# Mutating a nanobody against a bacterial MmcQ/YjbR protein

The target is a bacterial DNA-binding protein of the MmcQ/YjbR family.

Target sequence: MARAGRCRCRPGRVQAGCRVSARGSPPLDRALVNLSTARRLALSLPDVTEEDHHGRPSFRVRGRIFATVPDQEHLNIFIEPMDVDGVVRLDPDVFAPVMWGQEVKGVRVHLPRASSVMVRDLLTAAWRRKAPKRGR

Starting nanobody, numbered sequentially rather than by an antibody scheme: DVQLQASGGGSVQAGGSLRLSCVASQNSISDYILGWYRQVPGSQRERVALILGRIILLAGSVEGRFTISRDNAKNSIYLQMNNLKPEDSAVYYCRADNDRDYWGQGTQVTVSS

Predicted complex (target, then binder):
Amino acid sequence: MARAGRCRCRPGRVQAGCRVSARGSPPLDRALVNLSTARRLALSLPDVTEEDHHGRPSFRVRGRIFATVPDQEHLNIFIEPMDVDGVVRLDPDVFAPVMWGQEVKGVRVHLPRASSVMVRDLLTAAWRRKAPKRGR
Amino acid sequence: DVQLQASGGGSVQAGGSLRLSCVASQNSISDYILGWYRQVPGSQRERVALILGRIILLAGSVEGRFTISRDNAKNSIYLQMNNLKPEDSAVYYCRADNDRDYWGQGTQVTVSS
Repeated sequence: MARAGRCRCRPGRVQAGCRVSARGSPPLDRALVNLSTARRLALSLPDVTEEDHHGRPSFRVRGRIFATVPDQEHLNIFIEPMDVDGVVRLDPDVFAPVMWGQEVKGVRVHLPRASSVMVRDLLTAAWRRKAPKRGR
Repeated sequence: DVQLQASGGGSVQAGGSLRLSCVASQNSISDYILGWYRQVPGSQRERVALILGRIILLAGSVEGRFTISRDNAKNSIYLQMNNLKPEDSAVYYCRADNDRDYWGQGTQVTVSS
């Protein structure tokens, strides 16, 4: 009883009662996303810092940008370029490609129409891509 | 670390079906980005299907025909391929990505007209 609710078990280890998430903003998984929520999701990943990028926030893992904030309603998430078209096709009202010149760099997410689960999953994927990898 | 073993390829007539399997060993792949890719000799490798957490992506050329799934208890991912076409002929590779990229050895799919 003493650790129910407050001392959550390790996230990857589910026990009776332990999976009751301690760090839940419980409605976030189904709620529409605002910039404050997106920021919280990005900063929850290991070794992430928020730093200025040309006057707008960026999220970095050990100095490497994996997401940027172009305005109050959007988040650029730098997933693998080959996956961008697939994400856009899931919901073109929510997702658009981010282009630098002729190169696809990631996906732009329209936060008010996005789910927090999708934003979290995309941020995690971009973070993994940029985080230092163990030897090859 | 993870080792991936792909299987289930083979020869089939157009319109037929195959199910590819990829079994991971040594570690759970439940937290990995999982996918199937294919390559025809002389061409770039093409993404066929991907699992990003709860997001499932399919290449446009296979939507409605292919399904990617996972079975965490068997530490496996699958690609169900229905209504196969000759252009689906390729070597198919499973992929698991976390702190390193891990690839299966490939399994050949050949679709005859």

Every structure and binding outcome here is a computed prediction, and none is a measurement.

1. Relative to the starting design, L52M with R54S, both in CDR2, is predicted to bind far better. S54 gives up the arginine's packing on the target's V117, but keeps the backbone hydrogen bond to D121 and adds another through its hydroxyl. M52 only grazes the target, whereas leucine packed on A125. The new bond may explain the gain, though the mutations arrive together. Both are carried forward.

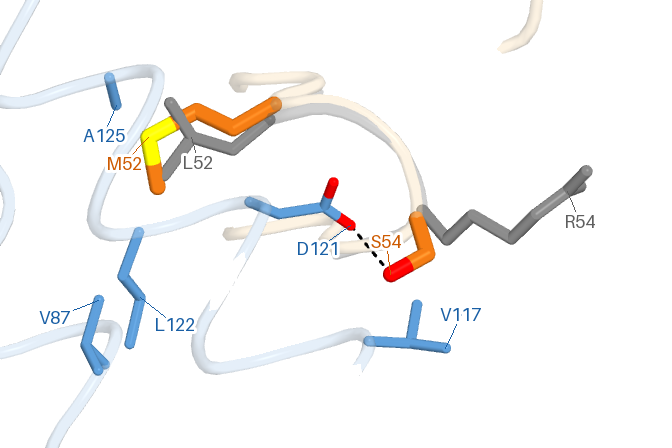
R54S and L52M beside V87, V117, D121, L122 and A125, with old side chains in gray, new ones in orange and target residues in blue. Dashes in these pictures mark polar contacts in a single prediction; a bond that most other predictions lack is treated as absent in the text.

2. M52P with L58H, also in CDR2, makes the nanobody a far poorer predicted binder than the best design so far. No reliable complex emerges, so there are no new contacts to read. Proline restricts the backbone and may distort the loop, but its effect is not isolated.

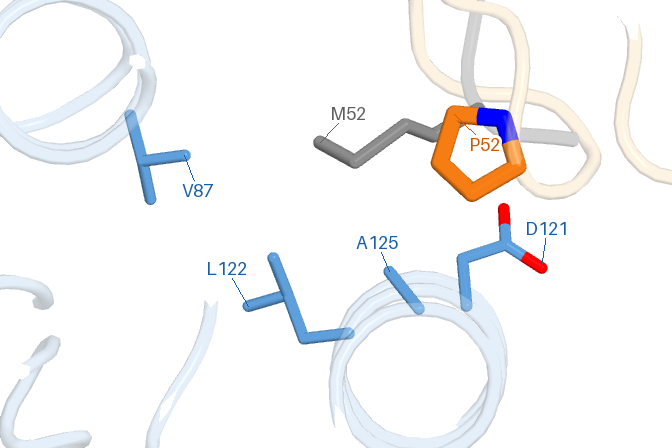
M52P with the target's V87, D121, L122 and A125.

3. The CDR2 pair L50Y and A59T brings a predicted loss of affinity. Tyrosine packs on the target's D83, which leucine only brushed, while T59 loses alanine's faint contact with R89. An aromatic ring may be a poor partner for a carboxylate, but either mutation could be responsible.

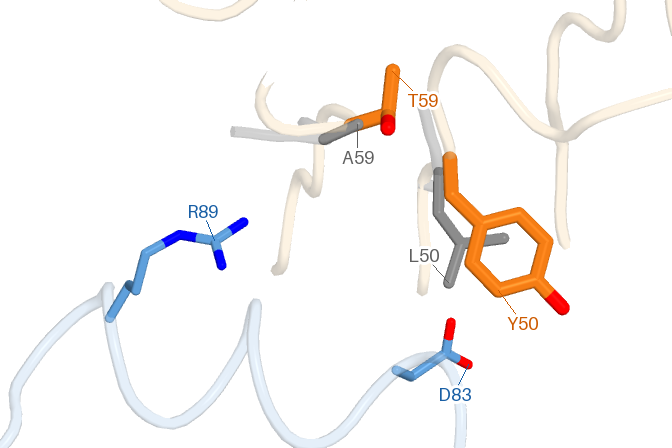
L50Y and A59T with the target's D83 and R89.

4. The CDR3 mutant D99L is expected to bind far worse than the best design so far. Aspartate holds the target's R134 through packing, a salt bridge and a hydrogen bond between backbones. Leucine packs on R134 and W127 but makes neither polar link, and the extra hydrophobic contact apparently cannot replace them.

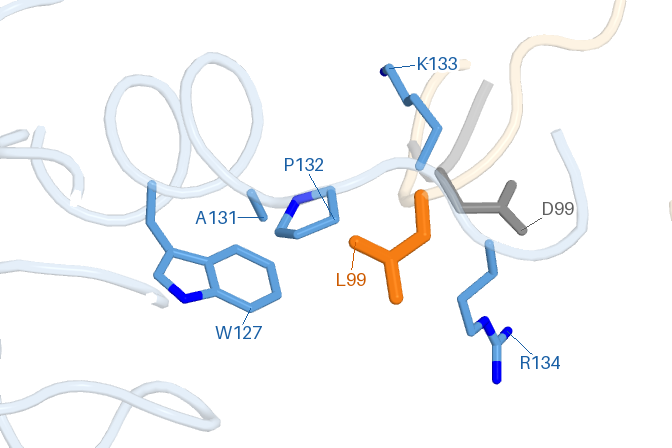
D99L with the target's W127, A131, P132, K133 and R134.

5. S54W with L57T in CDR2 is predicted to bind far worse. Tryptophan packs on the target's V117 but loses the hydroxyl bond to D121. Threonine keeps only G86 and V87 of leucine's four partners, dropping D83 and L90. The nanobody shifts, and its framework R47 gains a salt bridge to the target's E80, which seems too little to offset two weakened contact points.

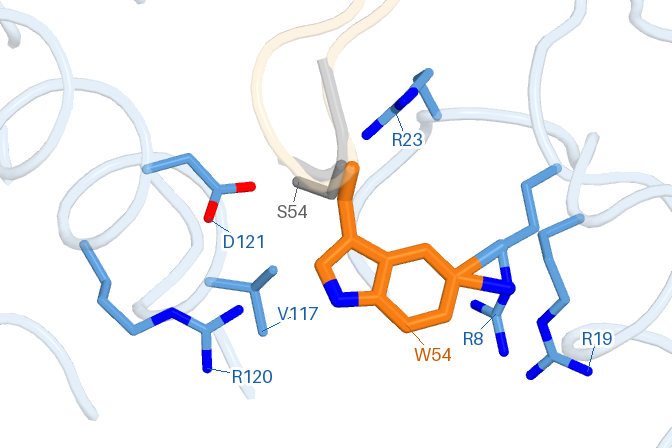
S54W, with the old binder laid onto the new pose, among the target's R8, R19, R23, V117, R120 and D121.

6. I55W makes the nanobody a far poorer binder in the prediction. This CDR2 isoleucine packs against M118, D121 and L122 on a target helix, and with tryptophan the complex has no dependable arrangement. The likely reason is that the large ring does not fit there.

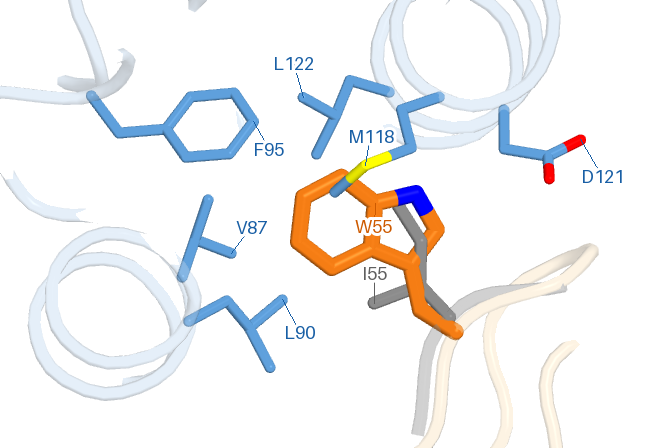
I55W, laid onto the earlier design's pose, with the target's V87, L90, F95, M118, D121 and L122.

7. For D99I with R100F in CDR3, predicted affinity falls. Isoleucine still packs on the target's R134 but, like leucine, loses both polar links. Phenylalanine keeps the packing on R134 and G135, while losing R136 and the hydrogen bond to G135's backbone. This target loop seems to prefer polar partners.

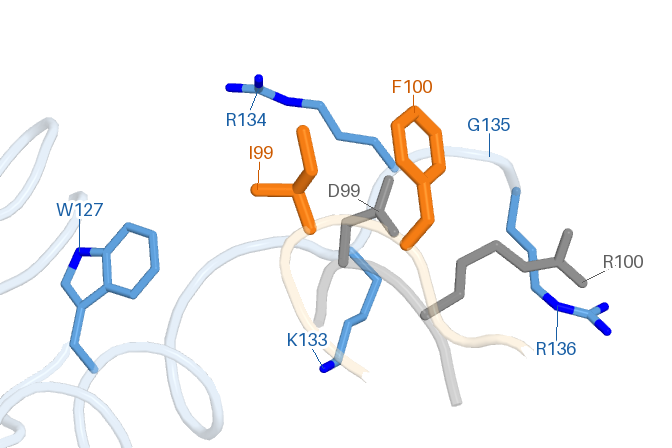
R100F and D99I with the target's W127, K133, R134, G135 and R136.

8. The CDR2 mutant carrying G53S and A59V is modelled as a worse binder than the best design so far. Serine adds a hydrogen bond to the target's D121, and valine loses a faint contact with R89. Nearby packing rearranges, and the nanobody's L58 and N98 lose their backbone bonds to R89 and K133. One new bond may cost others elsewhere.

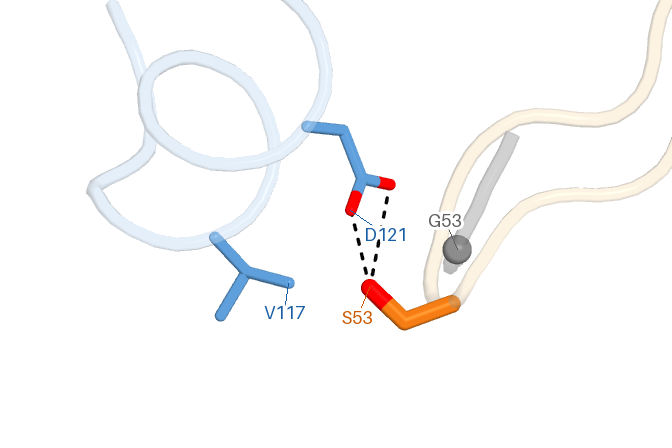
G53S with the target's V117 and D121.

9. G53D on its own is predicted to bind worse. Glycine only skims the target's D121, whereas aspartate puts a second negative charge beside it. The nanobody's M52 and I55 gain contacts, but L58 again loses its bond to the target's R89. Repulsion plausibly contributes, and so may the loss of glycine's flexibility.

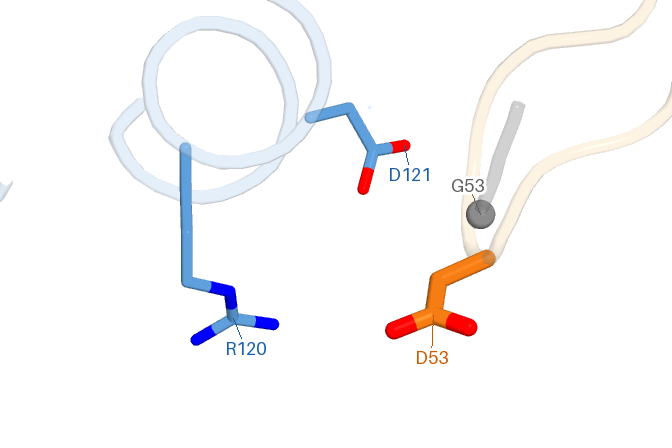
G53D with the target's R120 and D121.

10. G53R with L58K yields a far poorer predicted binder. Arginine forms no salt bridge with the target's D121, merely brushing it and R120. K58 loses the backbone bond to the target's R89 and brings a positive side chain toward it. With small, acidic and basic replacements all in losing mutants, position 53 may simply need glycine.

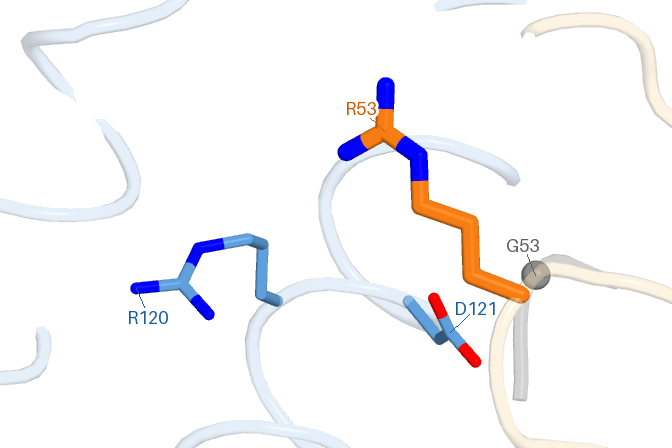
G53R with the target's R120 and D121.

11. Combining M52Y and L58W gives a large predicted loss of affinity. Tyrosine packs on the target's D121 and A125 more than methionine does, but the nanobody's I55 loses contact with M118. Tryptophan only grazes G86 and R89, without the backbone bond. The added bulk may unseat CDR2.

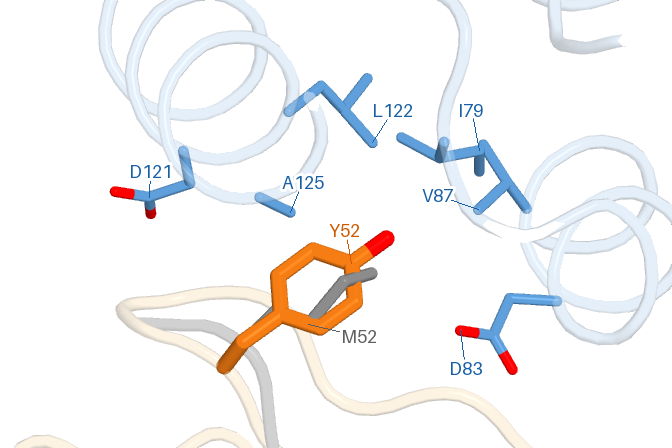
M52Y with the target's I79, D83, V87, D121, L122 and A125.

12. The G53I and D97T mutant is expected to be a far worse binder. Isoleucine hardly reaches the target's R120 and D121. In CDR3, T97 trades a salt bridge with K133 for packing and a backbone bond to R128. The nanobody's D101 takes over that salt bridge, but D31, N98 and D99 lose backbone bonds to the target. Either mutation could drive this rearrangement.

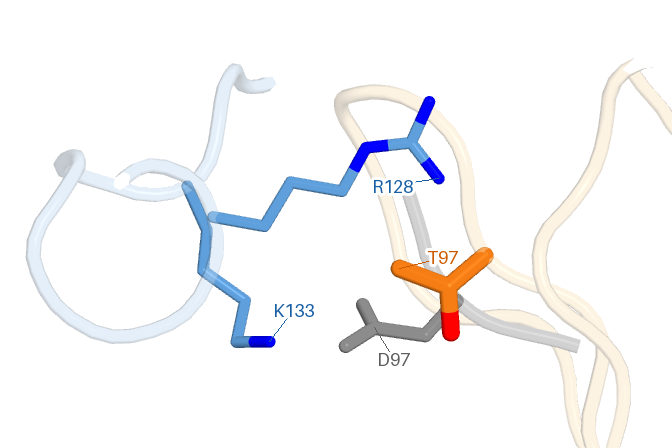
D97T with the target's R128 and K133.

13. I33E in CDR1, together with L58Y, is predicted to bind better than the best design so far. Isoleucine packed on the target's A125 and R128, and glutamate now forms a salt bridge with R128. Y58 only brushes R89, losing leucine's backbone bond in this model. Charge pairing is the likelier source of the gain, though it is not tested alone. Both mutations are kept.

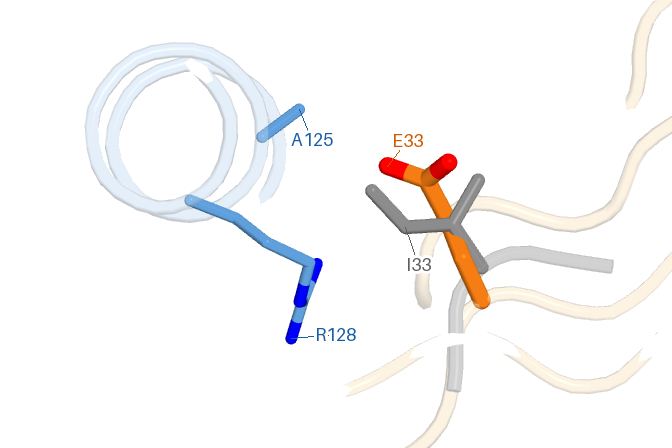
I33E with the target's A125 and R128.

14. L50K makes the nanobody a better predicted binder. Where leucine had minimal contact with the target's D83, lysine packs on it and forms salt bridges with both D83 and E80. The nanobody's E33 also gains packing on A125, and framework Y37 and R47 gain contacts with M82. Since tyrosine also packed here, in a mutant that lost, the positive charge seems to be what counts. K50 joins the best design so far.

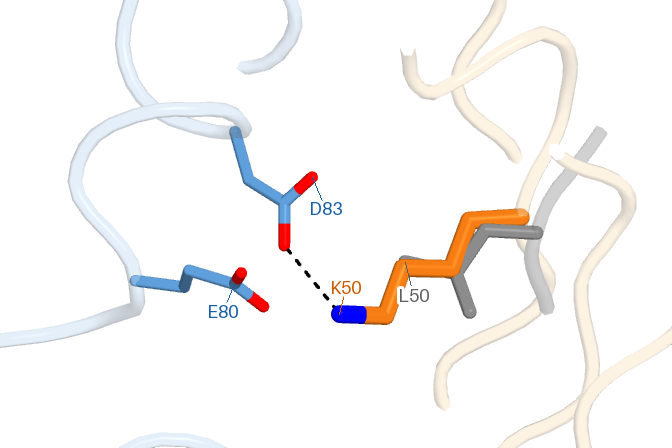
L50K with the target's E80 and D83.

15. S54W with the CDR3 mutation R95Q lowers predicted affinity. Tryptophan again exchanges the hydroxyl bond to the target's D121 for packing on V117, and glutamine loses arginine's salt bridge to E80. The nanobody shifts, giving up the Y37 contact and R47 hydrogen bond with the target's M82. Both S54W mutants shift position, which suggests the ring is hard to accommodate.

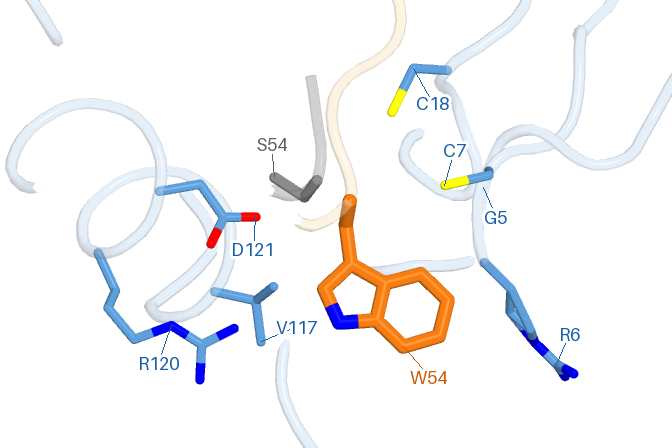
S54W, with the old binder laid onto the new pose, among the target's G5, R6, C7, C18, V117, R120 and D121.

16. The CDR3 mutant with D97H and D99T is modelled as about as good a binder as the best design so far. Salt bridges to the target's K133 and R134 disappear. However, H97 still packs on R128, T99 packs on W127, and both T99 and the nanobody's R100 hydrogen-bond to R134's backbone. Position 99 may therefore need a polar link more than a charge. Neither mutation is kept.

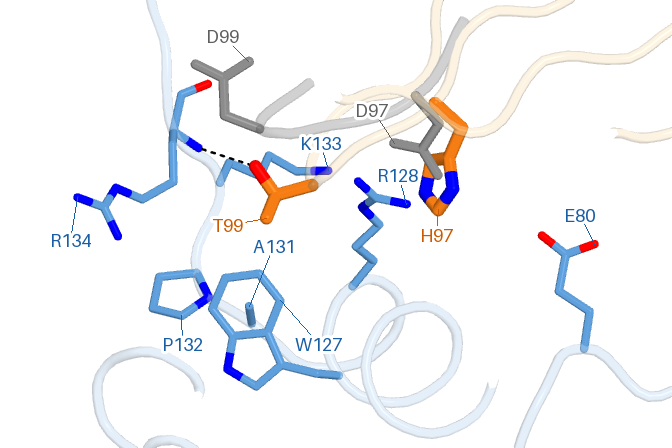
D99T and D97H with the target's E80, W127, R128, A131, P132, K133 and R134.

17. L57I with Y58H is expected to bind about the same. Isoleucine keeps all four of leucine's target contacts: D83, G86, V87 and L90. H58 makes the backbone bond to R89, which Y58 also shows in the current design. Histidine's tolerance here points toward proline as the problem in mutant 2. The best design so far stays unchanged.

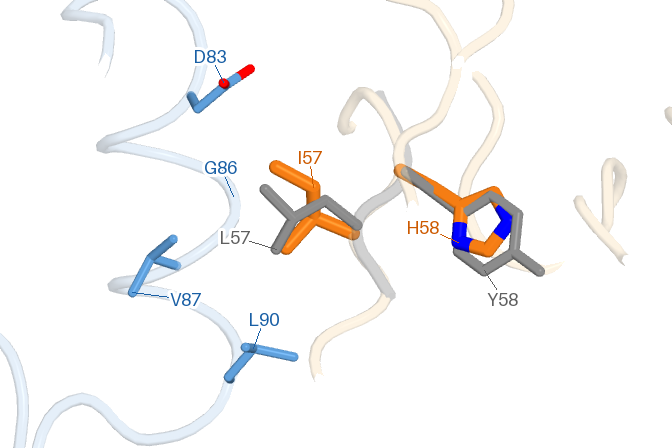
L57I and Y58H with the target's D83, G86, V87 and L90.

18. S54T leaves the nanobody a roughly equivalent predicted binder. Threonine keeps both hydrogen bonds to the target's D121 and adds packing on V117, while the nanobody's Y37 and R100 lose contacts with M82 and G135. Either small hydroxyl side chain appears to suit this position, and serine stays.

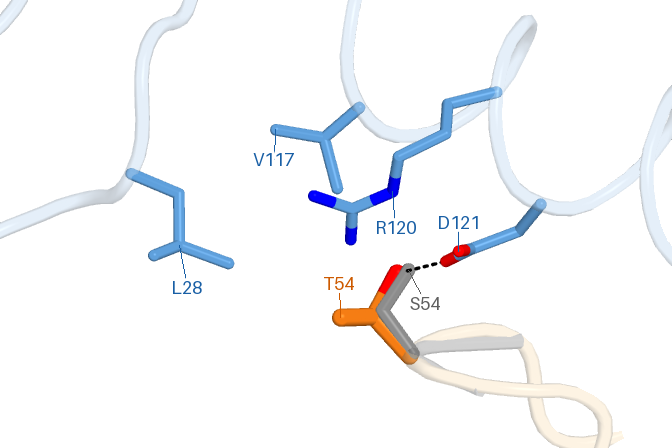
S54T with the target's L28, V117, R120 and D121.

The best design overall is mutant 14, carrying I33E, L50K, L52M, R54S and L58Y. Its interface is modelled with confidence, and it is predicted to bind far better than the starting nanobody.

Final sequence: DVQLQASGGGSVQAGGSLRLSCVASQNSISDYELGWYRQVPGSQRERVAKIMGSIILYAGSVEGRFTISRDNAKNSIYLQMNNLKPEDSAVYYCRADNDRDYWGQGTQVTVSS

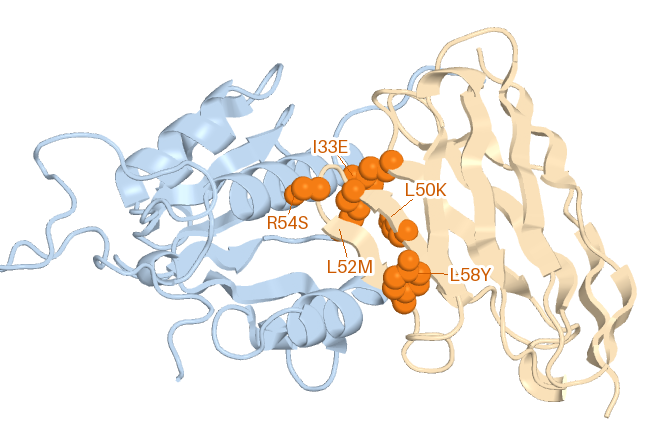
The whole final complex, with the target in pale blue, the nanobody in pale orange and the side chains that differ from the start as orange spheres.

For this target, the predictions favor a compact hydrophobic core surrounded by complementary charges. The nanobody's I55 packs on the target's M118 and L122, while leucine or isoleucine at 57 covers G86, V87 and L90. Alongside them, the preferred CDR2 has methionine at 52, glycine at 53, and serine or threonine at 54 to hydrogen-bond with the target's D121. Position 58 reaches R89 through its backbone and accepts tyrosine or histidine.

Around that core, the models favor positive side chains at the nanobody's 47, 50 and 95, facing the target's E80 and D83, and glutamates at 33 and 63, facing R128 and R89. Nanobody residues 97 to 100 hold the target's K133 to R136 loop, with a polar residue, aspartate or threonine, preferred at 99.

The predictions argue most directly against tryptophan at 55, leucine at 99 and aspartate at 53, each tested alone. Paired mutations also caution against other replacements for G53, proline or tyrosine at 52, tryptophan at 54, and threonine at 57.